Designing a nanobody against human KIAA0992 protein

Target, human KIAA0992 protein: GSSGSSGFRPHFLQAPGDLTVQEGKLCRMDCKVSGLPTPDLSWQLDGKPVRPDSAHKMLVRENGVHSLIIEPVTSRDAGIYTCIATNRAGQNSFSLELVVAAKESGPSSG

Starting nanobody, numbered sequentially rather than by an antibody scheme: QVQLVESGGGLVQPGRSLRLSCAASGYSISYRPLAWYRQAPGKQRELVASILVNVPPEYADSVKGRFTISRDNGKNTVYLQMNSLKPEDTAVYYCNVNSPKYWGQGTQVTVSS

Folding the sequences together gives this model.
């Protein structure tokens, strides 16, 4: 097995499933990760890094909890998100699909 | 309604090969992390091989050079080619897509004369 190390590869203890979020709303992707040393996390959309900006915020919380917050969600945010956790003992990741639904009153022209 | 269907396990003599397949339905494996784990009786489940996004495949030391993980996005299937099998490879092999989310039921591989 993978025993005999002073640390261990990242493990996701919790991860969000696929999501559907209405255009213009807030999307929150929370995960919980363990690992020794404490892992570093990064996020990708369709294989490209997600850059922090006014609409995309990445939070590091207590007890291994990390968040990607998207507000407001646009159609350009739809796709496959991957969260990659890395430490010197290894890597792990999860992914989810974000589907962006049109506003409930029907398609908007914008 | 994600389903992972594993196949290809069985009883095989040492030195022979097997190919495990894990067909996914209701869920695209494109851009998703993929892995094979195994669990022998009385042992903890261990990573055998993985493909993560934008990194080379990783392998457990005990299988390097003998096992190859691959994916076919068009068939929505992940594979584990297992060559030069040894009795120590005997285990239930589990397909994993998008850890911790989706696991197959496991397929038994037994390497014995």
């Amino acid at each position: 097995g993978s025993s005999g190390s002073s640390g261990f590869r990242p493990h996701f203890l919790q991860a969000p499933g696929d999501l559907t979020v209405q255009e213009g709303k807030l999307c929150r992707m929370d995960c919980k990760v363990s690992g020794l040393p404490t892992p570093d996390l990064s996020w990708q959309l369709d294989g490209k890094p997600v850059r922090p900006d006014s609409a995309h915020k990445m939070l590091v919380r207590e007890n291994g909890v990390h968040s990607l917050i998207i507000e407001p969600v646009t159609s350009r945010d739809a796709g496959i998100y991957t969260c990659i956790a890395t430490n010197r003992a290894g890597q792990n990741s999860f992914s989810l699909e974000l589907v962006v639904a049109a506003k409930e009153s029907g398609p908007s022209s914008g | 309604q994600v389903q992972l269907v594993e196949s290809g396990g069985g009883l095989v003599q040492p030195g022979r090969s097997l190919r495990l397949s894990c067909a996914a339905s209701g869920y695209s494996i494109s851009y998703r992390p993929l892995a094979w784990y195994r669990q022998a009786p009385g042992k903890q489940r261990e990573l055998v091989a993985s493909i993560l996004v934008n990194v080379p495949p990783e392998y457990a030391d005990s299988v390097k050079g003998r096992f190859t993980i691959s994916r076919d996005n068009g068939k929505n299937t992940v594979y584990l080619q297992m060559n030069s099998l040894k009795p120590e490879d005997t285990a239930v092999y589990y397909c994993n897509v998008n850890s911790p989310k989706y696991w197959g039921q496991g397929t038994q591989v037994t390497v014995s004369s």

None of these binders was made or assayed, and all structures and binding effects are predictions.

Step 1. What happens when R32L replaces an arginine in the binder's CDR1 with leucine?

Prediction: The modelled interaction gets weaker. In the starting design, which remains the parent, Arg32 forms a salt bridge with target Asp18 and a hydrogen bond to target Ser95. The leucine variant cannot be placed reliably on the target. A leucine side chain can make neither bond, and it apparently offers too little in exchange.

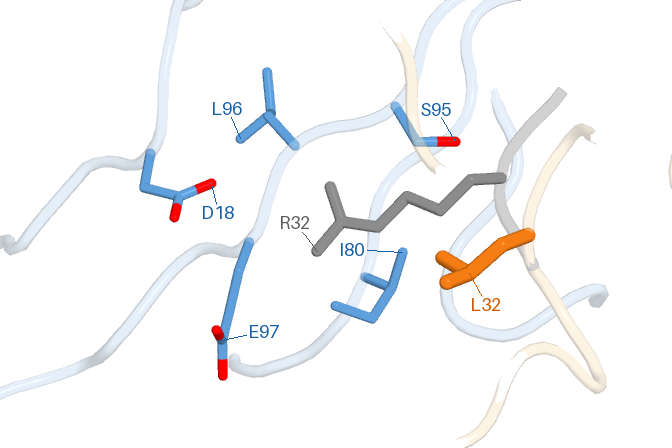
R32L near target Asp18, Ile80 and Ser95, with the old side chain gray, the new one orange and target residues blue. Only one of the repeated predictions is pictured each time, with dashes for its possible hydrogen bonds; the text follows the consensus of the predictions, so the two can differ.

Step 2. How does the binder respond to E58A, which shortens a CDR2 glutamate to alanine?

Prediction: The substitution is computed to be unfavorable and is dropped. Binder Glu58 only grazes target Arg9 and Gln91, yet with alanine the binding geometry becomes uncertain. The carboxylate may matter more than such light contact suggests.

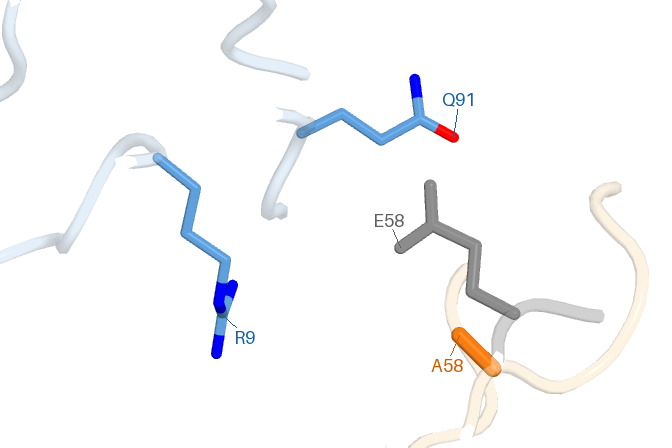
E58A beside target Arg9 and Gln91.

Step 3. What does an aromatic side chain do in CDR1, with R32Y?

Prediction: It is predicted to be harmless, with no clear gain, so the parent keeps Arg32. Tyr32 gives up the salt bridge to target Asp18 and rests against target Ser95 instead of hydrogen bonding to it. Binder Leu47 also gains contact with target Arg9. The new packing may offset the lost bonds, and the salt bridge appears replaceable.

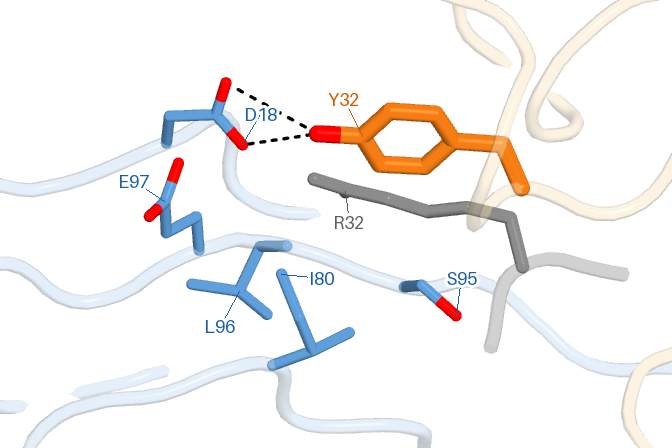
R32Y with target Asp18, Ile80 and Ser95.

Step 4. What follows from N98Y, which exchanges a CDR3 asparagine for tyrosine?

Prediction: This is predicted to be harmful, and the parent stands. Binder Asn98 lies against Phe94 and Ser95 in a target strand and hydrogen bonds to the Ser95 backbone. No dependable complex emerges with tyrosine, whose ring is probably too large for a site where a short amide approaches the main chain.

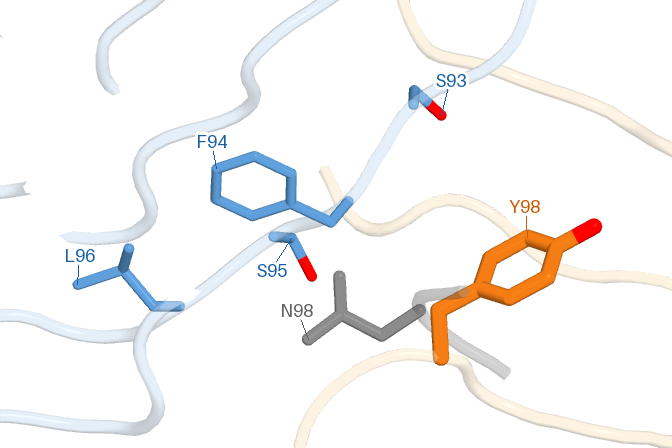
N98Y alongside target Ser93, Phe94 and Ser95.

Step 5. How does the compact valine of N98V fare at the same binder position?

Prediction: Valine weakens the modelled interaction, so Asn98 stays. The variant has no well-defined placement, and its side chain could not reproduce the hydrogen bond to the backbone of target Ser95. This suggests that the site needs suitable polar groups as well as modest size.

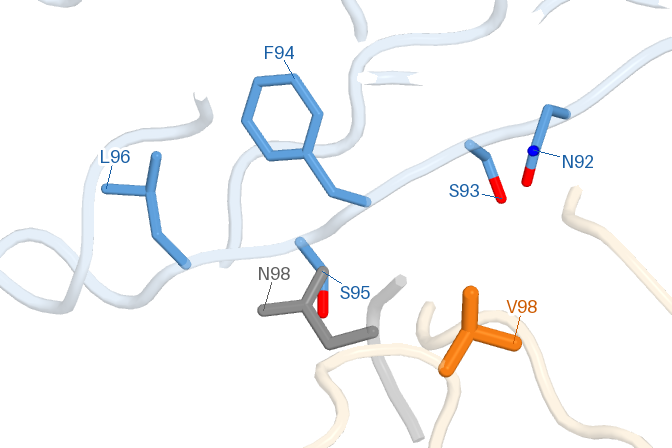
N98V alongside the target stretch from Asn92 to Leu96.

Step 6. What is the effect of E58L, which puts a sizeable nonpolar side chain in CDR2?

Prediction: The effect is computed to be unfavorable, and the parent keeps Glu58. Its glancing contacts with target Arg9 and Gln91 give way to an uncertain binding arrangement. Since neither alanine nor leucine stands in for glutamate, charge or hydrogen bonding probably counts for more here than bulk.

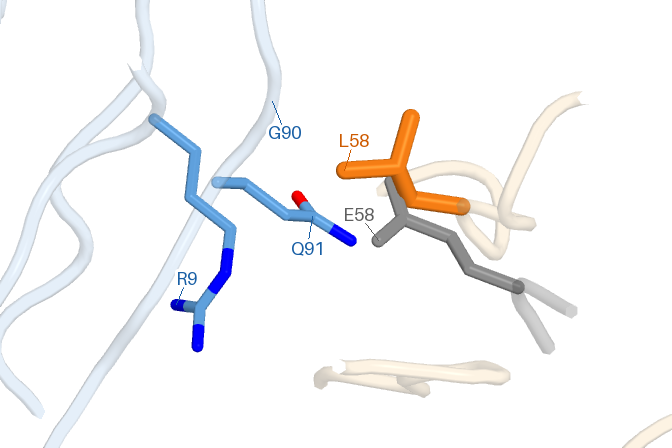
E58L near target Arg9, Gly90 and Gln91.

Step 7. What happens when P100D turns a CDR3 proline into aspartate?

Prediction: The modelled interaction gets stronger, and this variant becomes the parent. Binder Pro100 sat against target Phe12 and Ala15, whereas Asp100 has no lasting target contact. Elsewhere, binder Tyr31, Leu52 and Val53 gain packing with target Gly47, Ser93 and Gln44, respectively. Binder Arg32 loses its salt bridge to target Asp18, and binder Asn54 its hydrogen bond to target Gln44. Removing the rigid proline may let the nanobody settle differently, although the added charge could also contribute.

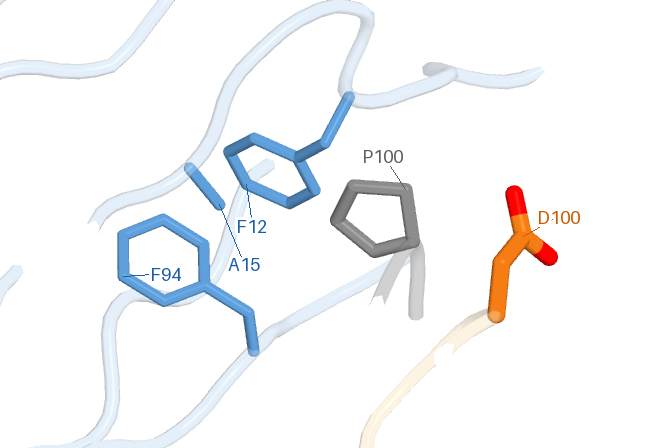
P100D with target Phe12, Ala15 and Phe94.

Step 8. With Asp100 in the parent, what does R32H do in CDR1?

Prediction: Histidine is predicted to be harmful in this parent and is not adopted. Binder Arg32 now leans on target Ile80 and hydrogen bonds to target Ser95, while the variant cannot be positioned with confidence. The shorter histidine may reach those partners poorly as this parent sits on the target.

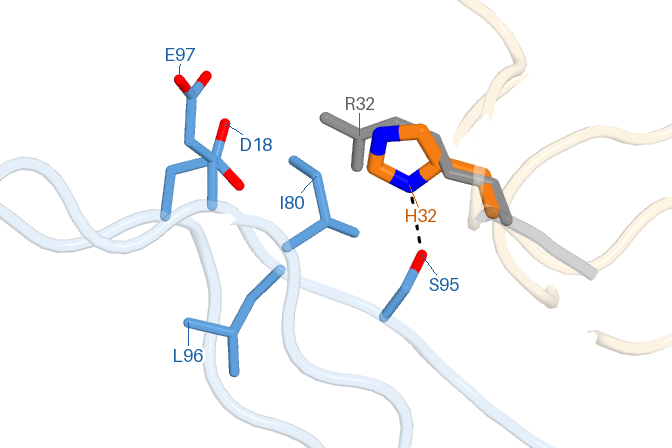
R32H near target Asp18, Ile80 and Ser95.

Step 9. What comes of lengthening a nonpolar CDR2 side chain with V55M?

Prediction: The modelled interaction gets much weaker, so Val55 is retained. This binder valine only brushes target Ile84 and Gln91, and methionine yields no trustworthy complex. The contacts do not explain so large a loss, though the short, branched valine might help to shape the loop.

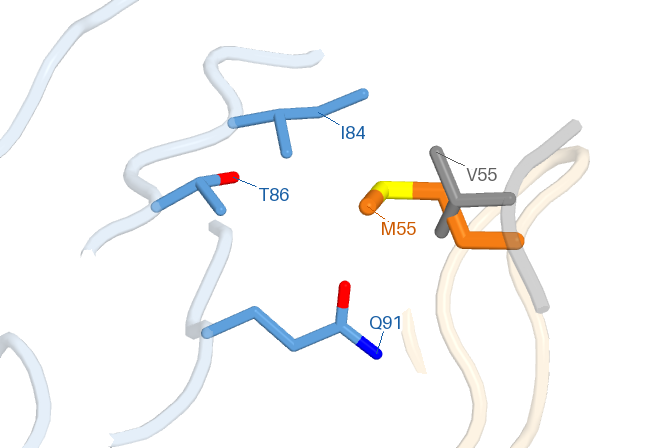
V55M beside target Ile84, Thr86 and Gln91.

Step 10. How does the design fare when Y31F removes a hydroxyl group from CDR1?

Prediction: The modelled interaction is essentially unchanged, and the parent keeps Tyr31. Both rings nestle against target Asp46, Gly47 and Ile80, and both residues hydrogen bond through their backbone to target Thr82. Binder Val53 loses its packing against target Gln44 at no evident cost. The ring and main chain seem to do the work at position 31.

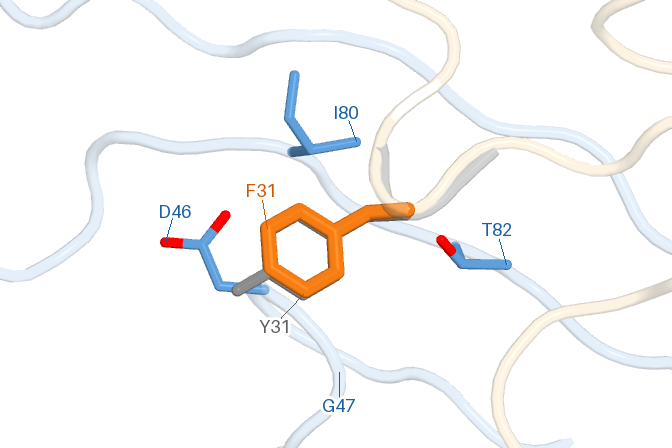
Y31F among target Asp46, Gly47, Ile80 and Thr82.

Step 11. What results from P56L, which replaces a CDR2 proline with leucine?

Prediction: The exchange is computed to be unfavorable and is set aside. The backbone at binder position 56 still hydrogen bonds to target Gln91. Binder Glu58 gains a salt bridge with target Arg9, while binder Val53 stops packing against target Gln44. That loss was tolerated in step 10, so a likelier cause is that proline holds the loop in a useful shape. A new salt bridge does not guarantee a better design.

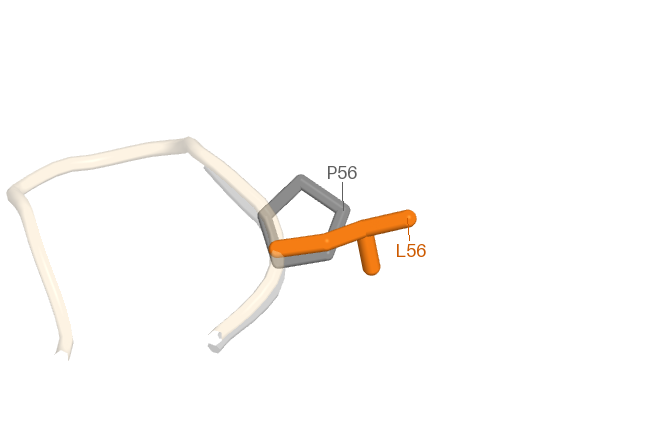
P56L, with no target residue near enough to be drawn.

Step 12. How does a polar ring behave in CDR3, with N98H?

Prediction: It is predicted to be very harmful, leaving the parent as it is. Binder Asn98 here fits against target Ser95 and hydrogen bonds to both its backbone and its side chain. Histidine gives no convincing bound arrangement. Taken with tyrosine and valine, this implies that polarity alone is insufficient and that the size and geometry of the amide matter.

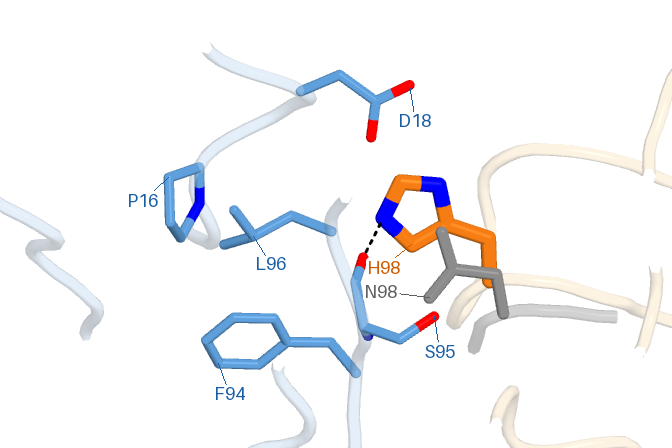
N98H near target Asp18, Phe94 and Ser95.

Step 13. What happens when L52I moves the branch point of a CDR2 side chain?

Prediction: The substitution is computed to be favorable and joins P100D in the parent. Binder Leu52 lay along target Gln91, Asn92 and Ser93. Ile52 keeps the Ser93 contact and meets Ile84 on another target strand, plausibly a better hydrophobic match. Binder Ser99 also gains a hydrogen bond to the backbone of target Ser93, which may contribute. Packing is lost between binder Tyr31 and target Gly47, and between binder Val53 and target Gln44.

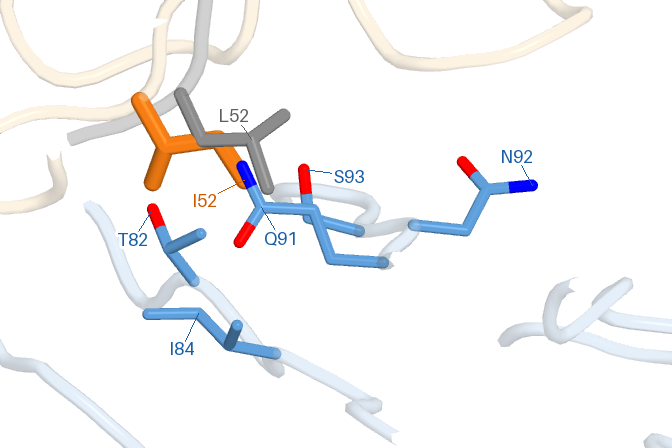
L52I with target Ile84, Gln91, Asn92 and Ser93.

Step 14. What does the extra methyl group of S99T do in CDR3?

Prediction: It is computed to be about neutral, and the parent retains Ser99. Threonine preserves the hydrogen bond to the backbone of target Ser93 but not serine's packing against target Phe94. Either hydroxyl-bearing residue appears to serve.

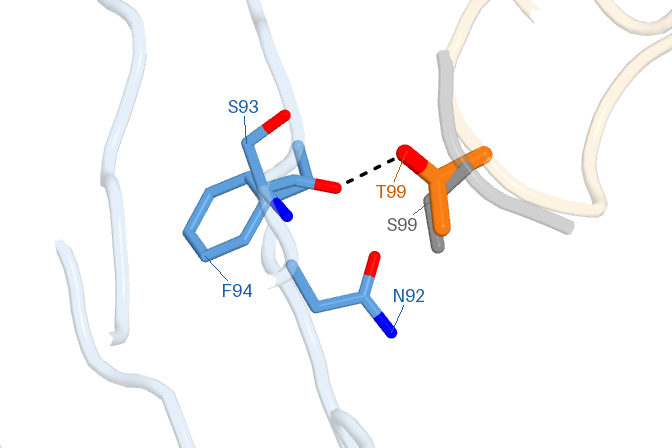
S99T beside target Asn92, Ser93 and Phe94.

Step 15. What is the consequence of removing a CDR2 side chain with S50G?

Prediction: Glycine is predicted to be harmless but brings no advantage, so it is not carried forward. Binder Ser50 scarcely reaches target Gln91, and Gly50 makes no persistent target contact. Binder Ser99 loses its packing against target Phe94, which again looks dispensable.

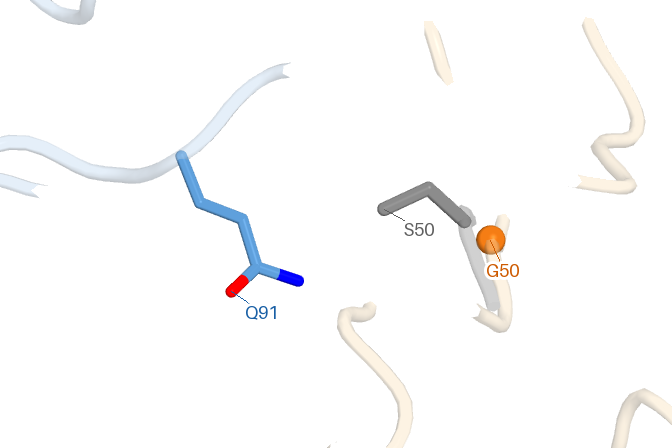
S50G near target Gln91.

Step 16. What does R32H do in CDR1 of a parent carrying L52I/P100D?

Prediction: Here histidine is predicted to be helpful, and it is kept. Like the arginine it replaces, binder His32 rests on target Ile80 and hydrogen bonds to target Ser95, so the contacts do not explain the gain. The parent differs from that of step 8, where the same substitution was unfavorable, only by L52I. Perhaps Ile52 seats the binder so that a shorter, less flexible side chain can reach the same partners.

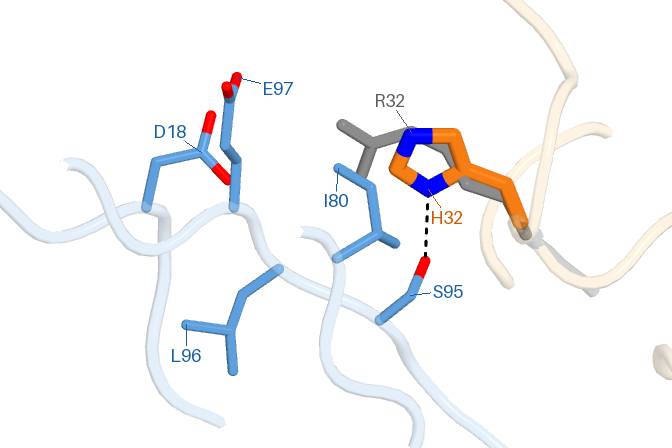
R32H in the L52I/P100D parent, near target Asp18, Ile80 and Ser95.

The best design overall carries R32H/L52I/P100D, has a confidently modelled interface and is computed to be far more favorable than the start: QVQLVESGGGLVQPGRSLRLSCAASGYSISYHPLAWYRQAPGKQRELVASIIVNVPPEYADSVKGRFTISRDNGKNTVYLQMNSLKPEDTAVYYCNVNSDKYWGQGTQVTVSS

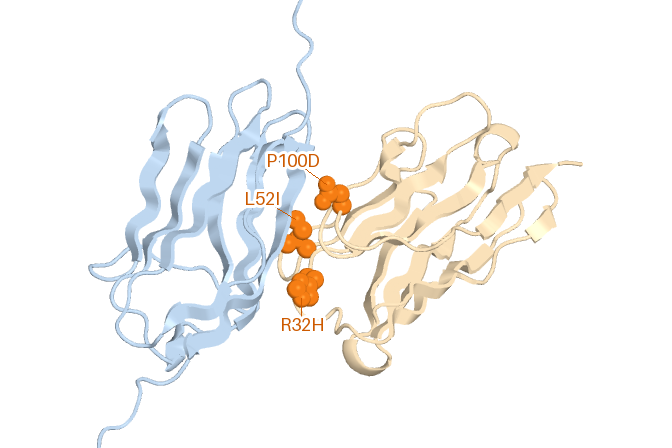
The final complex, with the target pale blue, the binder pale orange and the side chains of R32H/L52I/P100D as orange spheres.

The predictions favor a binder that combines close packing on the target's strands with hydrogen bonds to their backbone. In CDR1, that means an aromatic ring at position 31 against target Asp46 and Ile80, and a residue at 32 that reaches target Ile80 and Ser95, with histidine preferred only alongside Ile52. Binder Pro33, never varied, lies across target Thr82, Ser93, Phe94 and Ser95.

In CDR2, they favor isoleucine at 52 against target Ile84 and Ser93, valine at 55, proline at 56 and glutamate at 58, which in the final model hydrogen bonds to the backbone of target Gln91. Binder Val53 and Asn54, also never varied, add hydrogen bonds to target Gln44 and Gly47. In CDR3, they favor asparagine at 98 facing target Ser95, serine or threonine at 99, and aspartate over proline at 100. The final salt bridge to target Asp18 comes from binder Lys101.

The predictions argue against replacing binder Asn98 with a ring or with valine, making position 58 nonpolar, or introducing Leu32, Met55 or Leu56. They also caution against assuming that a lightly contacting residue is free to change, or that a substitution behaves alike in every parent.